Student: The target is a TUDOR domain-containing hypervirulence associated protein from Acetobacteraceae, or possibly one domain of it. Its sequence is: MPSQTFQIGDIVSWNSEAGYVSGRIRAIHTEPFLVNGYQHHATSEHPQYEIESLKTSHIAFHKGTALTLVE

The starting binder is a nanobody: QVQLQESGGGLVQPGGSLRLSCAASGFTFSNKAMYWVRQAPEKGLEWVSTIGKKGSLIYYKDSVKGRFTVSRDNAKNTLYLQMNSLKPEDAAQYYCATRKTIYPALSYRGQGTQVTVSS

A model of the two together, with the target as the first chain:
């Protein structure tokens, strides 16, 4: 099934160890990138989203298939 | 048919204020998150602010935080952007927007309203 696509400024939610959490898309990665030396494999067809968590301001990275738009 | 109409733009001096409005019709406004975006000449479309459907979940681009305030009146199907302490870099065509679906290529926006900040 097609992956969801999101844009900067979207509010999204995902399932974490602590339950569902929400955040704001602040960047979209369409090419491989490094986080703390670990490579994340993003492509234009399967982007990874950089998200600032609402509660903690922690930065998370997720594929679109892990995210749900919050209205 | 979805319609969004921005108004309230104009010419102001640096440090001035403007209040933008966005009249919405053709969809259930109270069920949709709303967005302000802007475009300056020779620049891409830039996200400015997001407000959730209940008027909470409010976010701003860092450079406007503390100067701009987004709000909505769901009874009037209207979105607002109060812009204070305007700077020359805020000059742009401002658009309100919402998503048609979860795919960004189908997002809706109006024709925009021009904000010009003179030096």
């Amino acid at each position: 099934m097609p992956s969801q696509t999101f844009q900067i400024g979207d509010i999204v939610s995902w399932n974490s160890e602590a339950g569902y959490v929400s955040g704001r898309i602040r960047a979209i990665h369409t090419e491989p990138f490094l986080v703390n030396g670990y490579q994340h494999h993003a492509t234009s067809e399967h982007p990874q989203y950089e998200i600032e968590s609402l509660k903690t301001s922690h930065i998370a990275f997720h594929k679109g298939t892990a995210l749900t738009l919050v209205e | 048919q979805v319609q969004l109409q921005e108004s309230g733009g104009g010419l102001v001096q640096p440090g001035g204020s403007l209040r933008l409005s966005c009249a919405a019709s053709g969809f259930t406004f109270s069920n949709k998150a709303m967005y302000w975006v802007r475009q300056a000449p020779e620049k891409g479309l830039e996200w400015v602010s997001t407000i959730g459907k209940k008027g909470s979940l409010i976010y701003y681009k860092d450079s406007v935080k503390g100067r701009f305030t987004v709000s909505r009146d769901n009874a009037k199907n209207t979105l607002y952007l109060q812009m204070n302490s305007l700077k020359p870099e805020d000059a742009a065509q401002y658009y309100c927007a919402t998503r048609k679906t979860i795919y960004p290529a189908l997002s809706y926006r109006g024709q925009g309203t021009q904000v010009t900040v003179s030096s």

Where is the site?

Tutor: It covers strands bearing target Gly9, Asp10, Ile11 and Arg24, and loops bearing Thr5, Gln7 and the terminal Glu71. Numbering runs sequentially along each chain, without an antibody scheme. All structures and binding outcomes here are predictions, with no experimental measurements behind them. Each step is compared with the parent, the best design so far.

Student: Is the nanobody a worse binder after threonine 50 to arginine and glycine 52 to tyrosine, both in CDR2?

Tutor: Yes, it is predicted to bind far worse. Binder Thr50 hydrogen-bonds to the backbone of target Gly9 and rests against Ile11, while binder Gly52 grazes target Ile11 and Glu71. The variant cannot be placed reliably. Crowding is plausible, but either edit could be responsible.

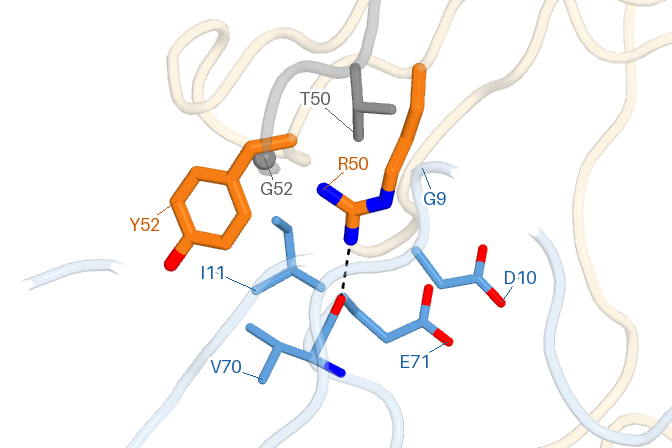
Threonine 50 to arginine and glycine 52 to tyrosine, with old side chains gray, new ones orange, and target residues including Gly9, Ile11 and Glu71 blue. Only one of the repeated predictions is pictured each time, with dashes for its possible hydrogen bonds; some don't hold up in repeat predictions, and the text doesn't count them.

Student: What would you expect from proline 104 to glutamate, in CDR3?

Tutor: Expect roughly unchanged binding. Position 104 loses its contact with target Thr5, and binder Lys32 loses its salt bridge to target Glu71. Binder Tyr103 and Leu106 gain contacts with target Ser3 and Gln7 respectively, perhaps compensating. The parent stays.

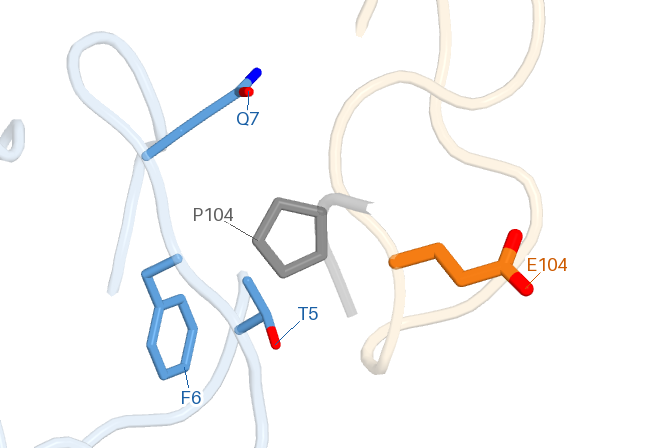
Proline 104 to glutamate, beside target Thr5, Phe6 and Gln7.

Student: Is binding lost with proline 104 to valine?

Tutor: No, it is predicted to be preserved. Valine also lets go of target Thr5, but binder Tyr103 gains a backbone hydrogen bond there and touches target Ser3, while binder Ile102 reaches target Leu69. The loop seems adaptable, but the edit is not kept.

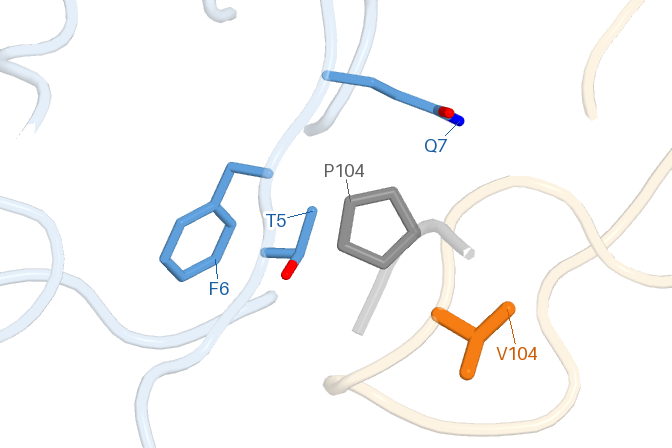
Proline 104 to valine, beside target Thr5, Phe6 and Gln7.

Student: Is the variant with tyrosine 35 to leucine, in CDR1, stronger or weaker than the parent?

Tutor: Far weaker, as modelled. Binder Tyr35 lies against target Asp10 and hydrogen-bonds to it. Leucine has no hydroxyl to offer that carboxylate, which may explain why no dependable complex emerges.

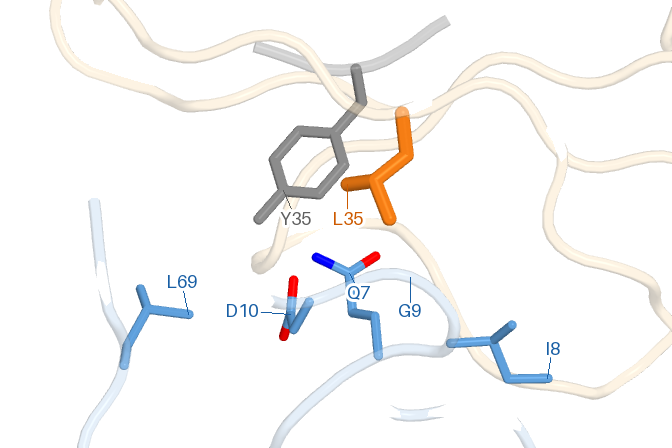
Tyrosine 35 to leucine, near target Gly9, Asp10 and Leu69.

Student: With lysine 53 to asparagine in CDR2 and tyrosine 103 to alanine in CDR3, does the binder retain less affinity?

Tutor: No, it holds more predicted affinity, and this becomes the parent. Asn53 keeps lysine's packing and backbone-to-backbone hydrogen bond with target Glu71, a bond that needs no particular side chain. Tyr103 only brushes target Pro2, Ser3 and Thr5, and alanine makes no lasting contact. These contacts do not explain the gain or separate the two edits.

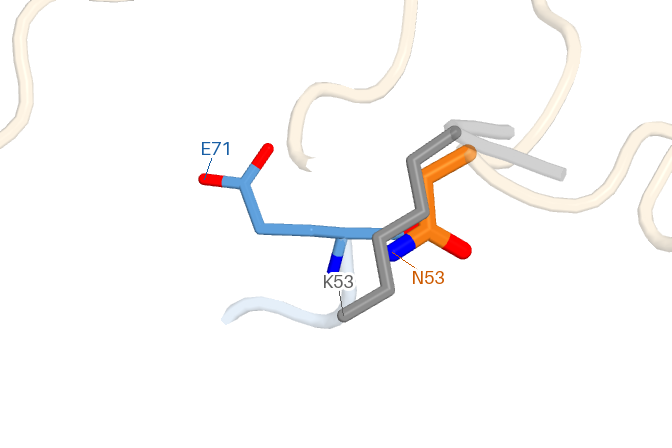
Lysine 53 to asparagine, beside target Glu71.

Student: What would you anticipate from alanine 105 to asparagine, in CDR3?

Tutor: Essentially no change in computed binding. Alanine grazes target Gln7, whereas asparagine rests on Thr5. Binder Leu57 meanwhile loses contact with target Leu54, possibly an even trade. The parent stays.

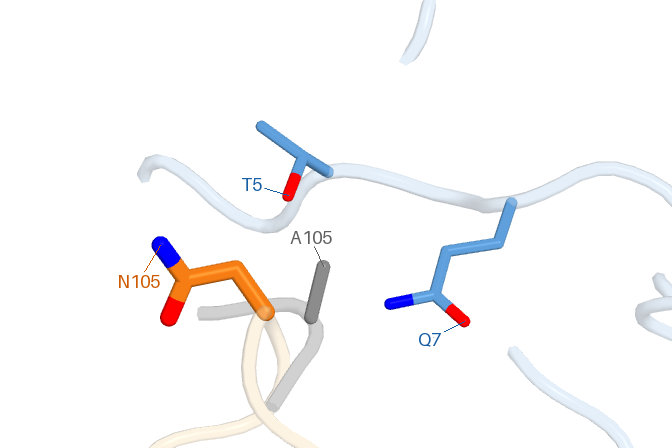
Alanine 105 to asparagine, near target Thr5 and Gln7.

Student: Is the binder worse than the parent after glycine 52 to lysine?

Tutor: Yes, far worse in the prediction, with no trustworthy placement. Glycine lies just within reach of target Ile11 and Glu71. Although lysine's charge complements glutamate, its long side chain probably does not fit here.

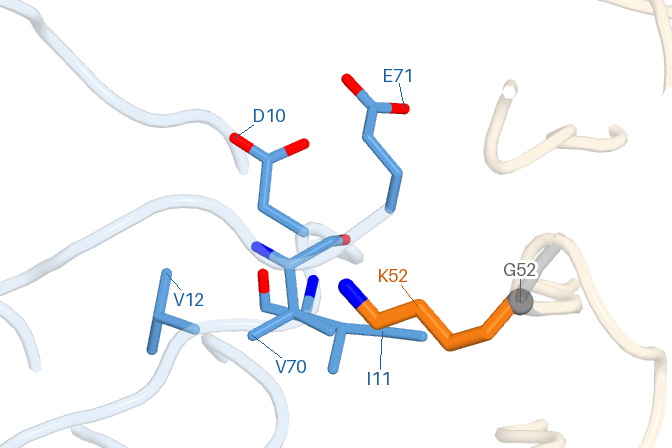
Glycine 52 to lysine, laid onto the parent's pose near target Ile11, Val70 and Glu71.

Student: What would you expect from arginine 99 to asparagine, in CDR3?

Tutor: Expect much weaker binding. Binder Arg99 forms a salt bridge with target Asp10, hydrogen-bonds to the Thr5 backbone and leans on Leu69. Short, neutral asparagine probably cannot span these partners, and the variant finds no convincing fit.

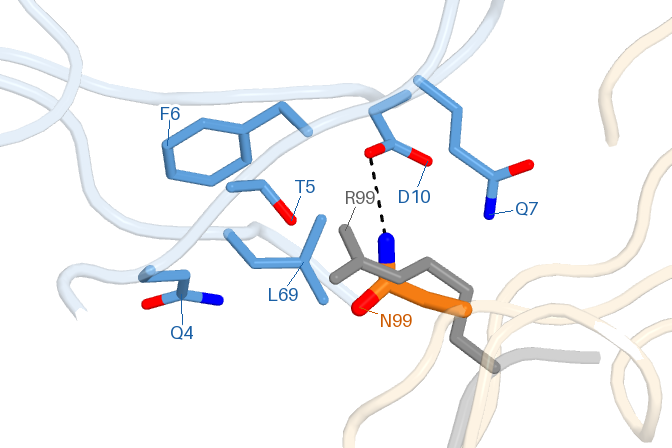
Arginine 99 to asparagine, near target Thr5, Asp10 and Leu69.

Student: Is binding lost with lysine 32 to asparagine, in CDR1, plus alanine 105 to tyrosine?

Tutor: Yes, predicted binding declines sharply, and the binder's position becomes uncertain. Asparagine cannot replace Lys32's salt bridge to target Glu71, and tyrosine adds bulk where Ala105 skims target Gln7. Either or both could matter.

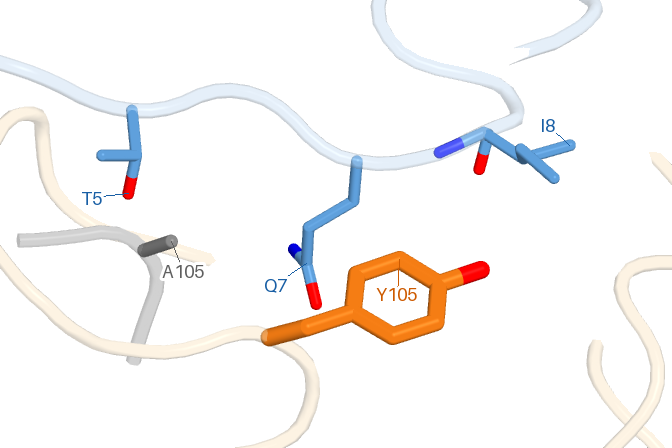
Alanine 105 to tyrosine, laid onto the parent's pose near target Thr5, Gln7 and Ile8.

Student: Do threonine 50 to leucine and tyrosine 59 to glutamine, both in CDR2, make a stronger or weaker binder?

Tutor: A far weaker one, by prediction, with no reliable arrangement. Leucine lacks the hydroxyl that Thr50 offers the backbone of target Gly9. Glutamine lacks the broad ring that Tyr59 lays across target Ile11, Arg24 and Leu54. This step cannot apportion the loss.

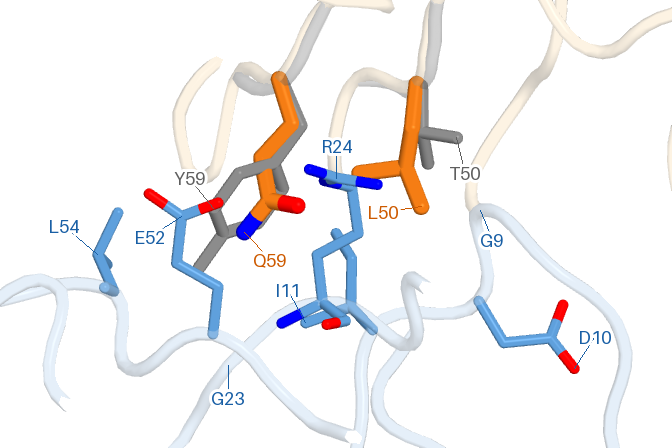
Threonine 50 to leucine and tyrosine 59 to glutamine, laid onto the parent's pose near target Gly9, Ile11, Arg24 and Leu54.

Student: Does the proline 104 to asparagine variant retain less affinity than the parent?

Tutor: No, it is computed to hold more, and becomes the parent. In this background proline only brushes target Ser3 and Thr5, and asparagine brushes Thr5 alone. Binder Arg99 loses its packing against target Asp10 but keeps the salt bridge. No new contact accounts for the gain, and removing proline may not suffice, since glutamate and valine bring no benefit in the starting design.

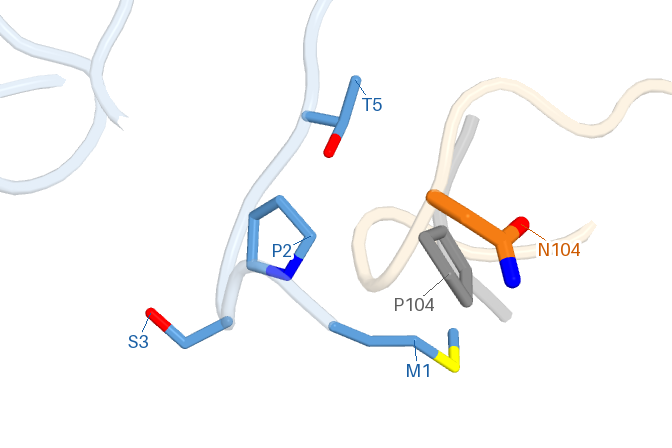
Proline 104 to asparagine, near target Pro2, Ser3 and Thr5.

Student: What would you anticipate from alanine 103 to tyrosine, restoring the starting residue?

Tutor: A decline in predicted binding, so alanine stays. Both residues only graze the target's N-terminal stretch. With tyrosine, binder Leu106 meets target Gln7 and binder Asp62 forms a salt bridge with target Arg24, but binder Lys65 brings a like charge near that arginine. These mixed changes leave the cause unclear, though the outcome suggests alanine contributes to the earlier paired gain.

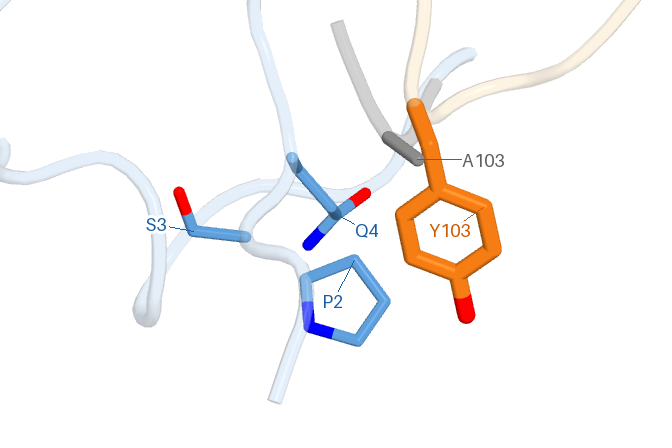
Alanine 103 to tyrosine, near target Pro2, Ser3 and Gln4.

Student: Is the binder worse after serine 107 to glycine, in CDR3?

Tutor: Yes, it is modelled to bind worse. Ser107 hydrogen-bonds to target Gln7 in the parent, while glycine holds no stable contact. Losing the hydroxyl, and perhaps loosening the loop, could explain it.

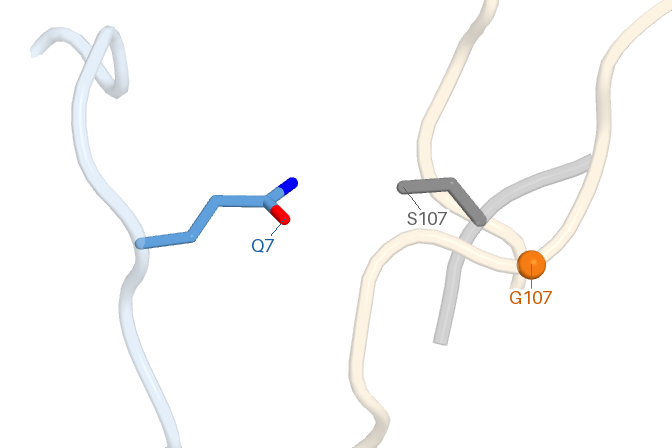
Serine 107 to glycine, beside target Gln7.

Student: What would you expect from arginine 99 to tyrosine?

Tutor: Expect far weaker binding, with no credible placement. Here Arg99 touches target Gln7 and Leu69 while bonding to Thr5 and Asp10. Tyrosine is large but neutral, so, taken with asparagine, it suggests this position needs positive charge as well as reach.

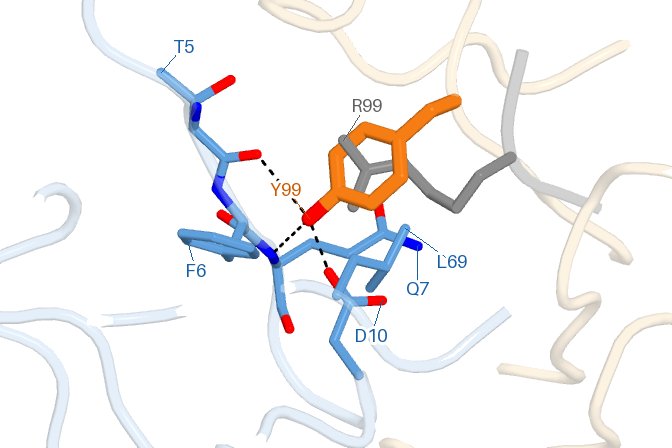
Arginine 99 to tyrosine, near target Thr5, Gln7, Asp10 and Leu69.

Student: Is binding lost with alanine 33 to asparagine, in CDR1, plus tyrosine 59 to leucine?

Tutor: Yes, computed binding falls steeply. Position 33 trades its packing and backbone hydrogen bond with target Glu71 for a bond to the Val70 backbone. Leu59 keeps target Ile11 and Arg24 but misses Leu54. Binder Asn53 also loses its bond to Glu71, and binder Tyr35 and Trp47 part from target Gly9 and Arg24 respectively. The interface appears to shift, though neither edit can be singled out.

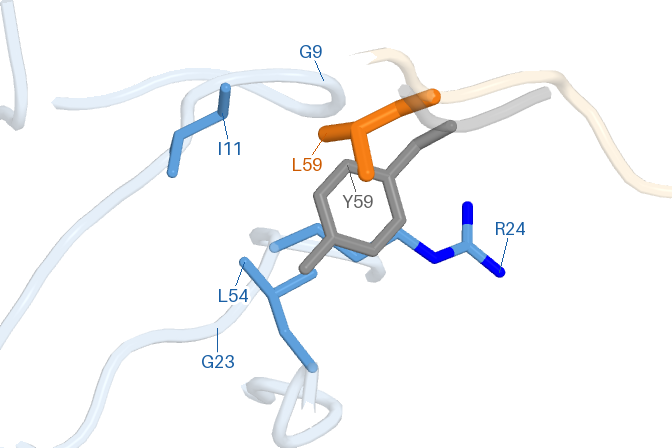
Tyrosine 59 to leucine, near target Ile11, Arg24 and Leu54.

Student: Is the glycine 52 to asparagine variant stronger or weaker than the parent?

Tutor: Stronger in the prediction, and it becomes the parent. Like glycine, asparagine only skims target Ile11 and Glu71. Binder Ala105 now settles against target Gln7, while binder Asp62 approaches the like-charged target Glu52. A modest neutral side chain apparently fits where lysine does not, but the contacts do not clearly explain the gain.

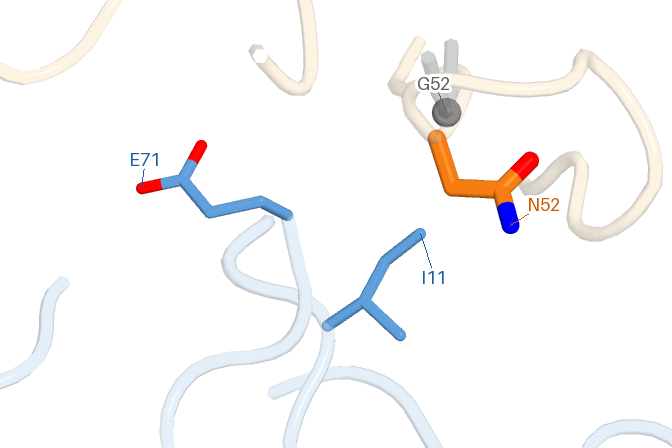
Glycine 52 to asparagine, near target Ile11 and Glu71.

Student: Does the binder retain less affinity with asparagine 31 to lysine, in CDR1?

Tutor: No, predicted affinity is about the same, and the parent stays. Either residue merely brushes target Glu71, so the added charge yields no salt bridge. Binder Ala105 loses its packing against target Gln7 at no evident cost.

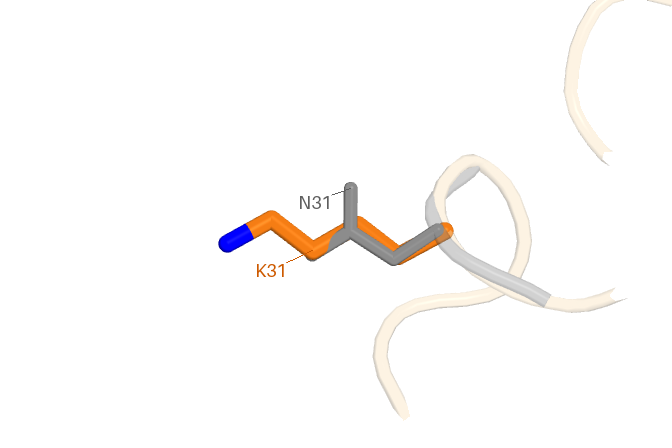
Asparagine 31 to lysine, with no target residue close enough to be drawn.

Student: Which design comes out best overall?

Tutor: The one combining glycine 52 to asparagine, lysine 53 to asparagine, tyrosine 103 to alanine and proline 104 to asparagine. It is predicted to bind far better than the start, with a confidently modelled interface. Its sequence is: QVQLQESGGGLVQPGGSLRLSCAASGFTFSNKAMYWVRQAPEKGLEWVSTINNKGSLIYYKDSVKGRFTVSRDNAKNTLYLQMNSLKPEDAAQYYCATRKTIANALSYRGQGTQVTVSS

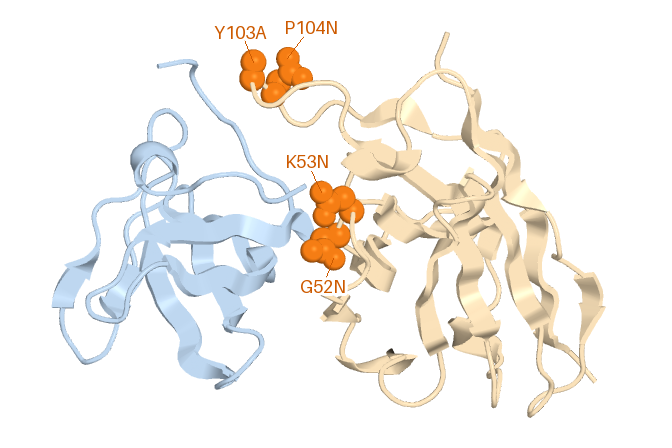
The whole final complex, with the target pale blue, the binder pale orange and side chains that differ from the start as orange spheres.

Student: So what does this target want from a binder?

Tutor: The predictions favor meeting target Asp10 with a long, positive arginine at binder position 99 and a hydrogen-bonding tyrosine at 35. Target Glu71 is held by binder Lys32, a small Ala33 and the backbone at 53. Binder Thr50 offers a hydroxyl to target Gly9, while the rings of binder Trp47 and Tyr59 cover the patch around target Ile8, Ile11 and Arg24. Support for binder positions 32, 33, 50 and 59 comes from paired edits, and for 47 from contacts alone.

At the lightly contacting binder positions, the predictions favor asparagine at 52 and 104 and alanine at 103, along with keeping serine at 107. They argue against long or bulky side chains at 52, tyrosine at 103, and giving up either partner of target Asp10.